A binder for this site on an L-fucosyltransferase from Decapoda has to satisfy two kinds of chemistry at once. The target's helices present aromatic and aliphatic side chains that invite a nonpolar cover. Among and around them lie arginines, a glutamate, serines and exposed backbone groups, which need polar partners if they are to give up their water.

Target sequence: MENRSSELPDPVFVGFHIRRTDYKRFIKIRYGGRLPETAYYTRALSHYRTKFPDAAVFIVASDYLKYARSELDQYHDVFFSPGFSPGEDMALLASCNHSIITVGSYGFWSAYLAGGEVVYADVTSKIEYRFSRKIYEKSGLDNFIPLPID

Starting binder sequence: KIIEEESKLKDIKDLKKQLKAFAKRAKKMEESDFFDEDEIEKLKKIAKKLKKVIKKNRPEIIFFFLKR

A model of the two together, with the target as the first chain:
Amino acid sequence: MENRSSELPDPVFVGFHIRRTDYKRFIKIRYGGRLPETAYYTRALSHYRTKFPDAAVFIVASDYLKYARSELDQYHDVFFSPGFSPGEDMALLASCNHSIITVGSYGFWSAYLAGGEVVYADVTSKIEYRFSRKIYEKSGLDNFIPLPID
Amino acid sequence: KIIEEESKLKDIKDLKKQLKAFAKRAKKMEESDFFDEDEIEKLKKIAKKLKKVIKKNRPEIIFFFLKR
Repeated sequence: MENRSSELPDPVFVGFHIRRTDYKRFIKIRYGGRLPETAYYTRALSHYRTKFPDAAVFIVASDYLKYARSELDQYHDVFFSPGFSPGEDMALLASCNHSIITVGSYGFWSAYLAGGEVVYADVTSKIEYRFSRKIYEKSGLDNFIPLPID
Repeated sequence: KIIEEESKLKDIKDLKKQLKAFAKRAKKMEESDFFDEDEIEKLKKIAKKLKKVIKKNRPEIIFFFLKR
């Protein structure tokens, strides 16, 4: 693994927002979908690691930090917010260069504020949901990139 | 130099307060499945202003949070 000393390119910070807790039941009951899990996280990390080799640094914020650590703490390029207030975590995510999000408006706005690429989970919905692939594509958000959850 | 550091710290503190309020509004909208076009447009306008401040102070914001 290469050192992050002056010999490496400048870091590219990628905000990684994981919404987990009550959304599992909410998404399944109301929208007929599944929450993004390990397969999606792996694809999202791979996307930015490939695009920014040796430069990508991931900053994770989550409403269920214990779960997020269980999925991602093994990676040397992943760092975690200790669970600041929602406003402070949003400031941290919005200050990154690019974004990985899961579901929900909080993640969307955090990534929108960051202003870079946004990798998002392509979840299925039974009813129109304003923070979904259909709406993002209709809204012309060309920097939003859907990845499969399976 | 001390004055510049104090000005940057004040800008970061003001930004944190604004983002706290913004995050609260965004979370409220999510808790309601209700689609409110007026609220979305208001948030977009606020976001444009916040993007400018964030972009201007990005390195300092990241280092400030990660040093904690």

The structures and the effects on binding described here all come from computation, and none has been measured.

The starting design is a 68-residue minibinder that lays two helices against the site. On helix 1, its L19, F22 and A23 cover a patch formed by target M90, A91, Y106, W109 and L113. Binder E30 pairs with target R19, and D33, in the connecting loop, with target R30. Helix 2 runs back past target W109, L113 and S95 to reach F13 and F84. This design is the first running best.

## Trial 1: L19I+A26I

Together, L19I+A26I are expected to reduce affinity sharply. In the running best, both positions face the target from helix 1: L19 touches target A91, while A26 lies against target W109 and hydrogen-bonds through its backbone to target S105. The variant cannot be placed reliably on the target. Isoleucine may be too bulky for the space an alanine fills, but this pair does not separate the two changes.

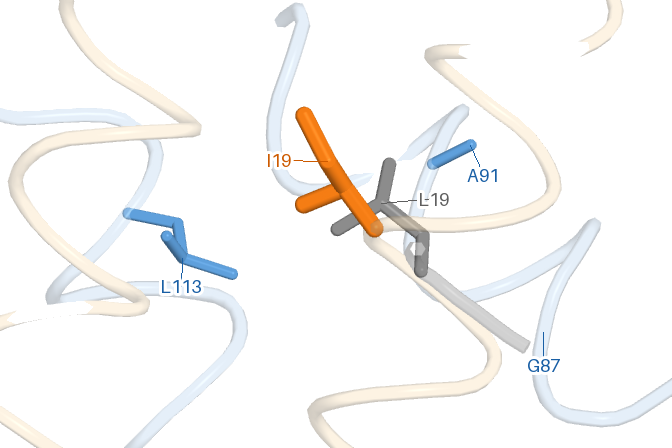
L19I near target G87, A91 and L113, with the variant laid onto the earlier pose, the old side chain in gray, the new one in orange and target residues in blue. Dashes in these pictures mark polar contacts in a single prediction; the description keeps to bonds found in a majority of the models.

## Trial 2: F65M

F65M, late in helix 2, is expected to leave affinity about the same. The phenylalanine spans target F84, E88, A91 and L92, whereas methionine reaches only E88 and L92. A flexible nonpolar chain seems an adequate substitute, perhaps helped by gains elsewhere, including a hydrogen bond from binder E30 to target Y129. The running best keeps F65.

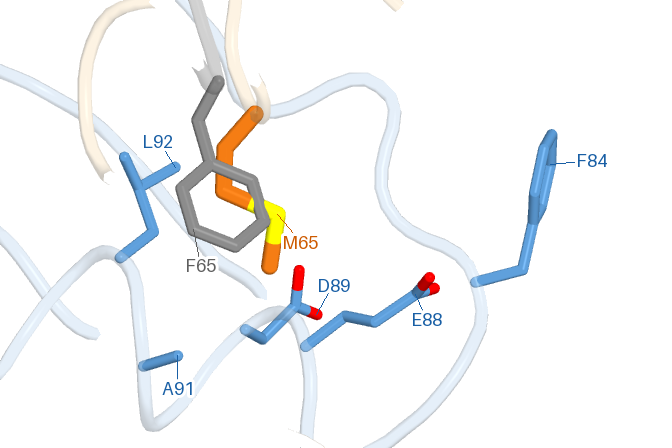
F65M beside target F84, E88, D89, A91 and L92.

## Trial 3: K44I

No appreciable shift in affinity is expected from K44I on helix 2. Lysine and isoleucine both rest on target W109, which suggests that the ring uses the hydrocarbon part of the lysine and has little need of its charge. The change is not kept.

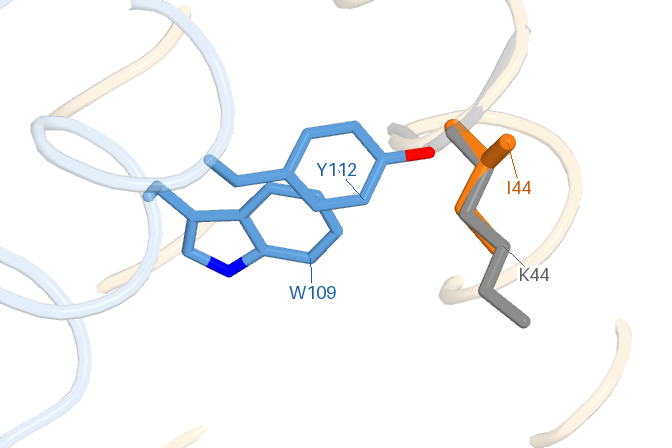
K44I with target W109 and Y112.

## Trial 4: A26I+E39D+F65M

The combination A26I+E39D+F65M is expected to reduce affinity greatly. No dependable bound arrangement emerges. Binder E39, on helix 2, has no lasting target contact to lose, and F65M is neutral alone, so suspicion falls on A26I, shared with trial 1. A branched side chain there could push helix 1 away from target S105 and W109, although this remains an inference. The starting design stays in place.

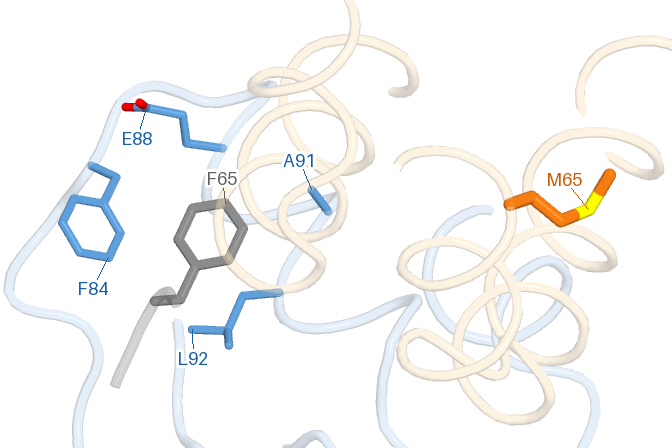
F65M among target F84, E88, A91 and L92, with the variant laid onto the earlier pose.

## Trial 5: A23V+L50I+I54V

A23V+L50I+I54V is expected to enhance affinity, and the variant becomes the running best. On helix 1, V23 keeps alanine's contacts with target M90 and Y106 and extends to P86. On helix 2, I50 meets target L113 as the leucine did, while the shorter V54 stays on target A94 and exchanges L113 for S95.

Elsewhere, binder L19 reaches target G87 and binder E30 bonds to target Y129, while binder K51 lets go of target Y112. Redistributing nonpolar volume plausibly seats the helices better, but no single change can be credited.

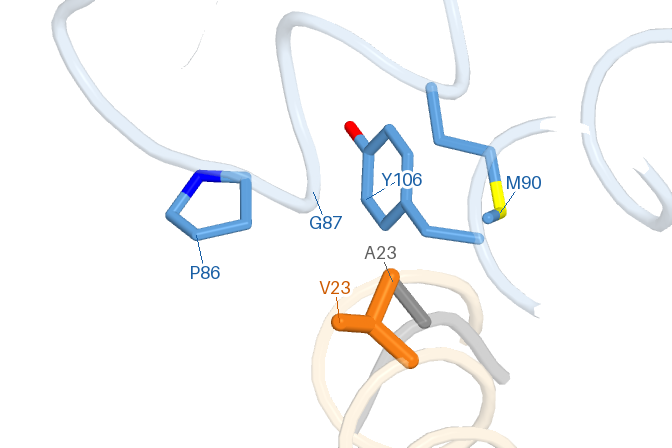
A23V with target P86, G87, M90 and Y106.

## Trial 6: L19I

On its own, L19I is expected to reduce affinity, so the leucine stays. Both isomers touch target G87, M90 and A91. Binder I61 loses target A91, but binder F22 regains target L113 and binder K51 regains target Y112, so the contacts offer no clear explanation. Isoleucine branches next to the backbone and suits a helix less well than leucine, which may carry a cost in this particular design.

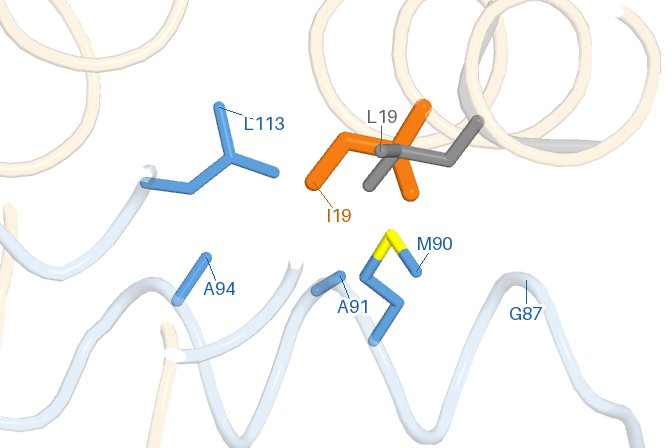
L19I with target G87, M90, A91, A94 and L113.

## Trial 7: K16I+R58K

The pair K16I+R58K is expected to enhance affinity, and both changes are carried forward. On helix 1, I16 still leans on target E88 but gives up lysine's salt bridge. On helix 2, R58 hydrogen-bonds to the backbone of target S95; K58 stays against that serine and bonds instead to the backbone of target C96 and A114.

Backbone carbonyls near helix ends are good partners for an ammonium group, so lysine may fit this spot especially well. Binder F65 also regains target F84, though the bond from binder A26 to target S105 goes. The share due to each change is unknown.

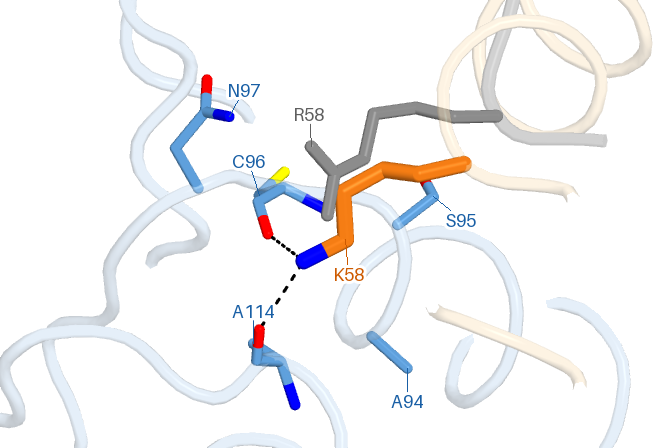
R58K beside target A94, S95, C96, N97 and A114.

## Trial 8: A21E+F34W

Reduced affinity is expected from A21E+F34W, and neither change is kept. Position 21 on helix 1 makes no persistent target contact as alanine or glutamate. In the loop, W34 preserves the backbone hydrogen bond that F34 makes to target R130. The contacts do not account for the decline.

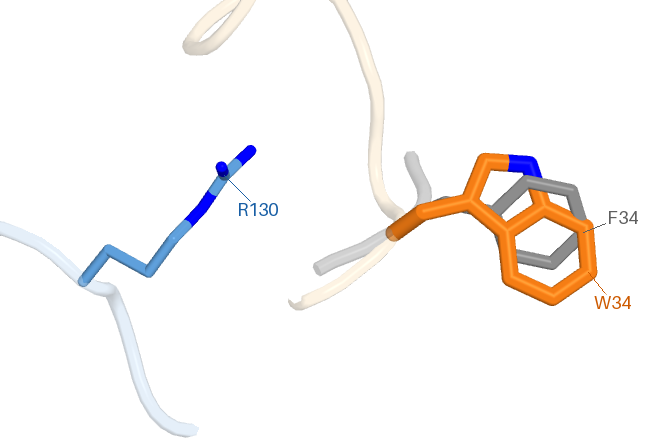
F34W next to target R130.

## Trial 9: L43F+K58Q+R68L

L43F+K58Q+R68L is expected to reduce affinity by a wide margin and is set aside. Binder position 43 stays on target W109 as phenylalanine. The neutral Q58 bonds to the backbone of target S95, giving up lysine's links to C96 and A114. At the binder's C terminus, R68 lies on target F84 and pairs with E88, whereas L68 moves to target M1 and F79. Losing the polar contacts of these two cations is a plausible cause, though the larger ring at 43 may contribute.

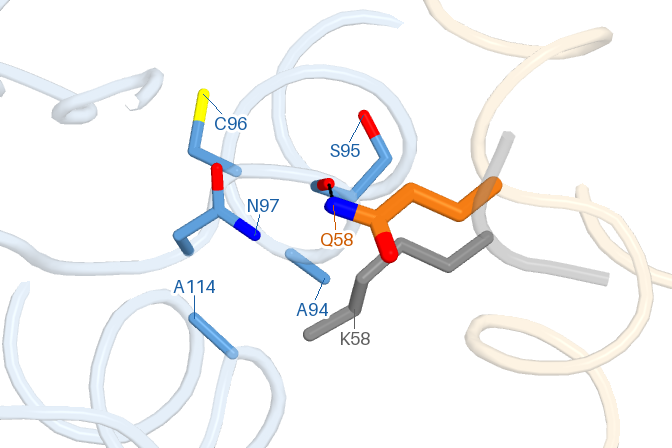
K58Q with target A94, S95, C96, N97 and A114.

## Trial 10: L43W+I61T

Two changes on helix 2, L43W+I61T, are expected to reduce affinity severely. In the running best, L43 touches target W109 and I61 touches target S95; the variant has no trustworthy placement and is dropped. Tryptophan may crowd the target's own indole, while threonine offers less nonpolar surface and favors helices less. Either could be responsible.

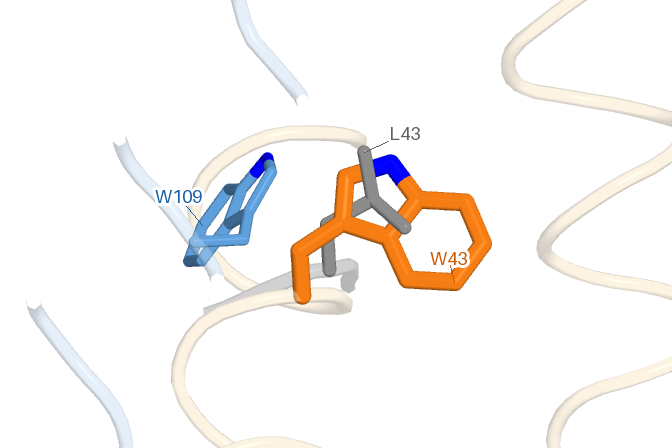
L43W by target W109, with the variant laid onto the earlier pose.

## Trial 11: F22M+F34M+K58E

A large reduction in affinity is expected with F22M+F34M+K58E, so the running best stands. Before the changes, binder F22 covers target M90 and W109, the backbone of binder F34 bonds to target R130, and binder K58 bonds to target C96 and A114. Afterwards the binding geometry is too uncertain to read. Glutamate cannot donate hydrogen bonds to carbonyls and would tend to repel them, but the loss of the aromatic rings could matter too.

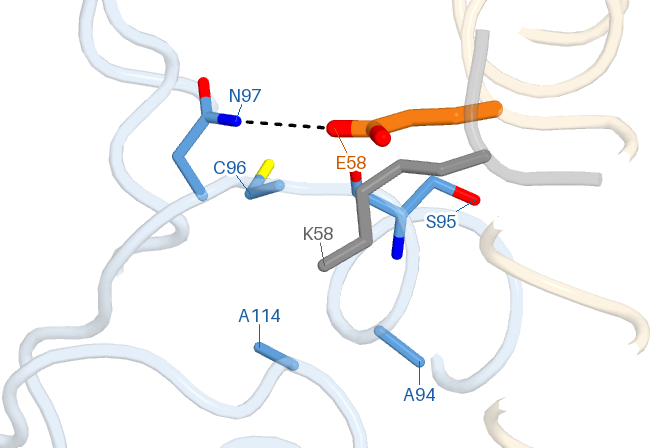
K58E with target A94, S95, C96, N97 and A114.

## Trial 12: A47G+F65R+R68E

A47G+F65R+R68E is expected to reduce affinity markedly and is not adopted. The binder shifts on the target. A47 had nestled against target W109 and Y112, but glycine only grazes L113. Neither R65 nor E68 holds a contact, abandoning the patch around target F84 and E88, and binder K58 loses its hydrogen bonds. Glycine may loosen helix 2, arginine may suit the largely nonpolar patch poorly, and glutamate may repel target E88; these effects cannot be separated here.

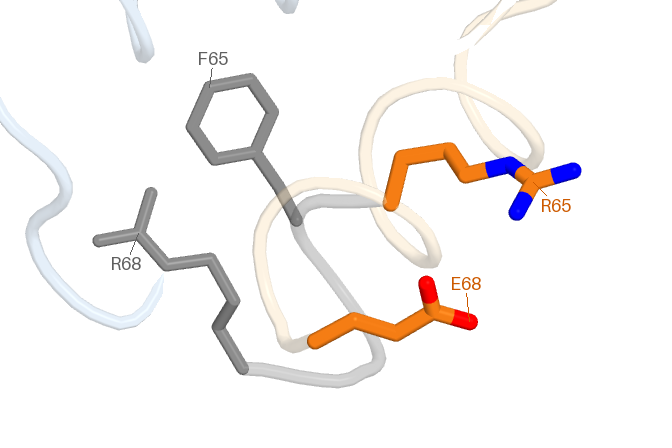
F65R and R68E, with the old binder laid onto the new pose and no target residue near enough to draw.

## Trial 13: K51R+I62V

The helix 2 changes K51R+I62V are expected to reduce affinity strongly, and both are discarded. K51 lies along target Y112 and L113, whereas arginine trades that packing for a hydrogen bond to the Y112 backbone. V62 keeps isoleucine's contact with target F13 and adds S95. Thinner nonpolar coverage may be the cost, but the contacts hardly explain so large an effect.

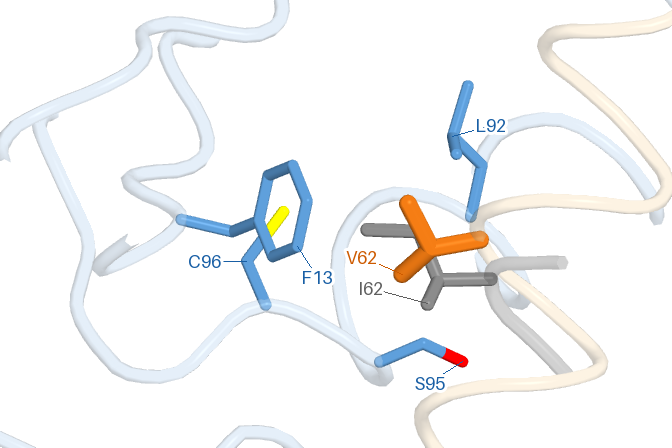
I62V with target F13, L92, S95 and C96.

## Trial 14: I62L

I62L is expected to enhance affinity and enters the running best. Leucine touches target F13 just as isoleucine does, and one helical turn away, binder K58 gains a hydrogen bond to the backbone of target A94. Because the change is made alone, the gain belongs to it. Moving the branch outward at constant volume may improve the fit against the ring and let helix 2 settle.

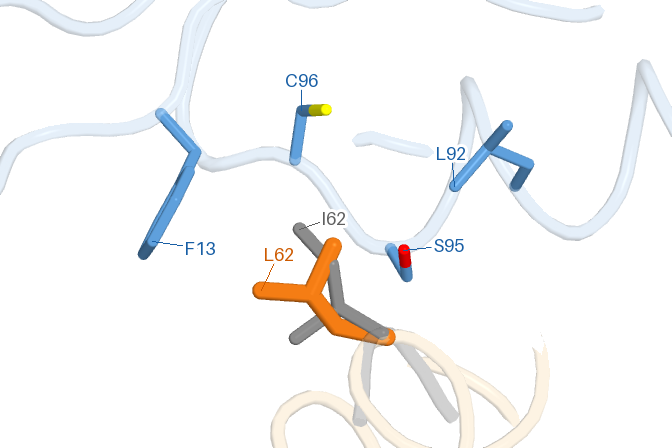
I62L with target F13, L92, S95 and C96.

## Trial 15: L19I

In this running best, L19I is expected to leave affinity essentially unchanged. Either side chain covers target G87, M90 and A91. Binder K20 picks up target G87, while binder I16 leaves target E88 and binder E30 loses part of its hold on target S105. Comparison with trial 6 suggests that the cost of this change depends on the surrounding sequence. L19 is retained.

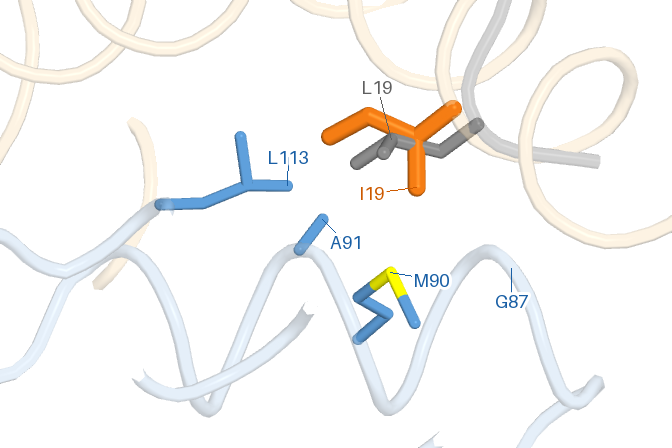
L19I beside target G87, M90, A91 and L113.

## Trial 16: L19I+F34W+P59R

Affinity is expected to hold roughly steady with L19I+F34W+P59R, and the variant is not taken up. I19 keeps leucine's contacts with target G87, M90 and A91. Binder positions 34, in the loop, and 59, on helix 2, have no stable contact with the target before or after, which is consistent with the neutral result.

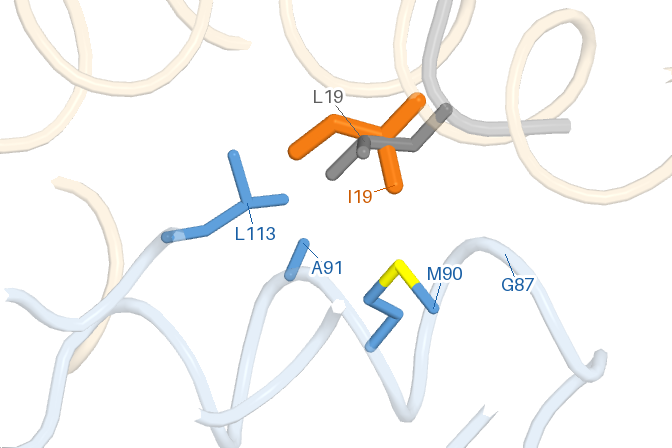
L19I in the combined variant, with target G87, M90, A91 and L113.

## The resulting design

The best design overall comes from trial 14. It carries K16I+A23V+L50I+I54V+R58K+I62L, which together are expected to enhance affinity greatly over the start, and its interface is predicted with confidence.

Final binder sequence: KIIEEESKLKDIKDLIKQLKAFVKRAKKMEESDFFDEDEIEKLKKIAKKIKKVVKKNKPEILFFFLKR

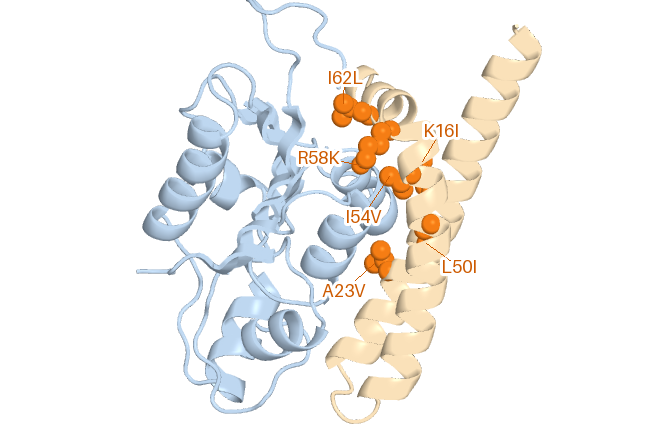
The whole final complex, with the target in pale blue, the binder in pale orange and the side chains that differ from the start as orange spheres.

The predictions favor a closely fitted nonpolar face. Binder L19, F22 and V23 surround target M90; binder L43, A47, I50 and the stem of K51 cover target W109, Y112 and L113; and binder V54 and I61 lie near target A94 and S95. Against target F13, position 62 favors leucine over isoleucine. Position 65 accepts phenylalanine or methionine, and position 44 lysine or isoleucine.

Around this face, the favored design places K58 at the backbone of target A94, C96 and A114. It also keeps the acidic E30 and D33 opposite target R19 and R30, and backbone bonds from M29 and S32 to target R130, although no trial changes those four positions.

The changes to avoid are less certain, since each appears only in combination. The predictions disfavor variants with isoleucine at binder position 26, an aromatic ring at 43, glutamine or glutamate at 58, or leucine or glutamate in place of R68. They also warn against glycine at 47, arginine at 51 or 65, and smaller side chains at 22, 61 or 62. On this target, even a swap within one chemical class can shift predicted affinity, so shape deserves as much care as charge.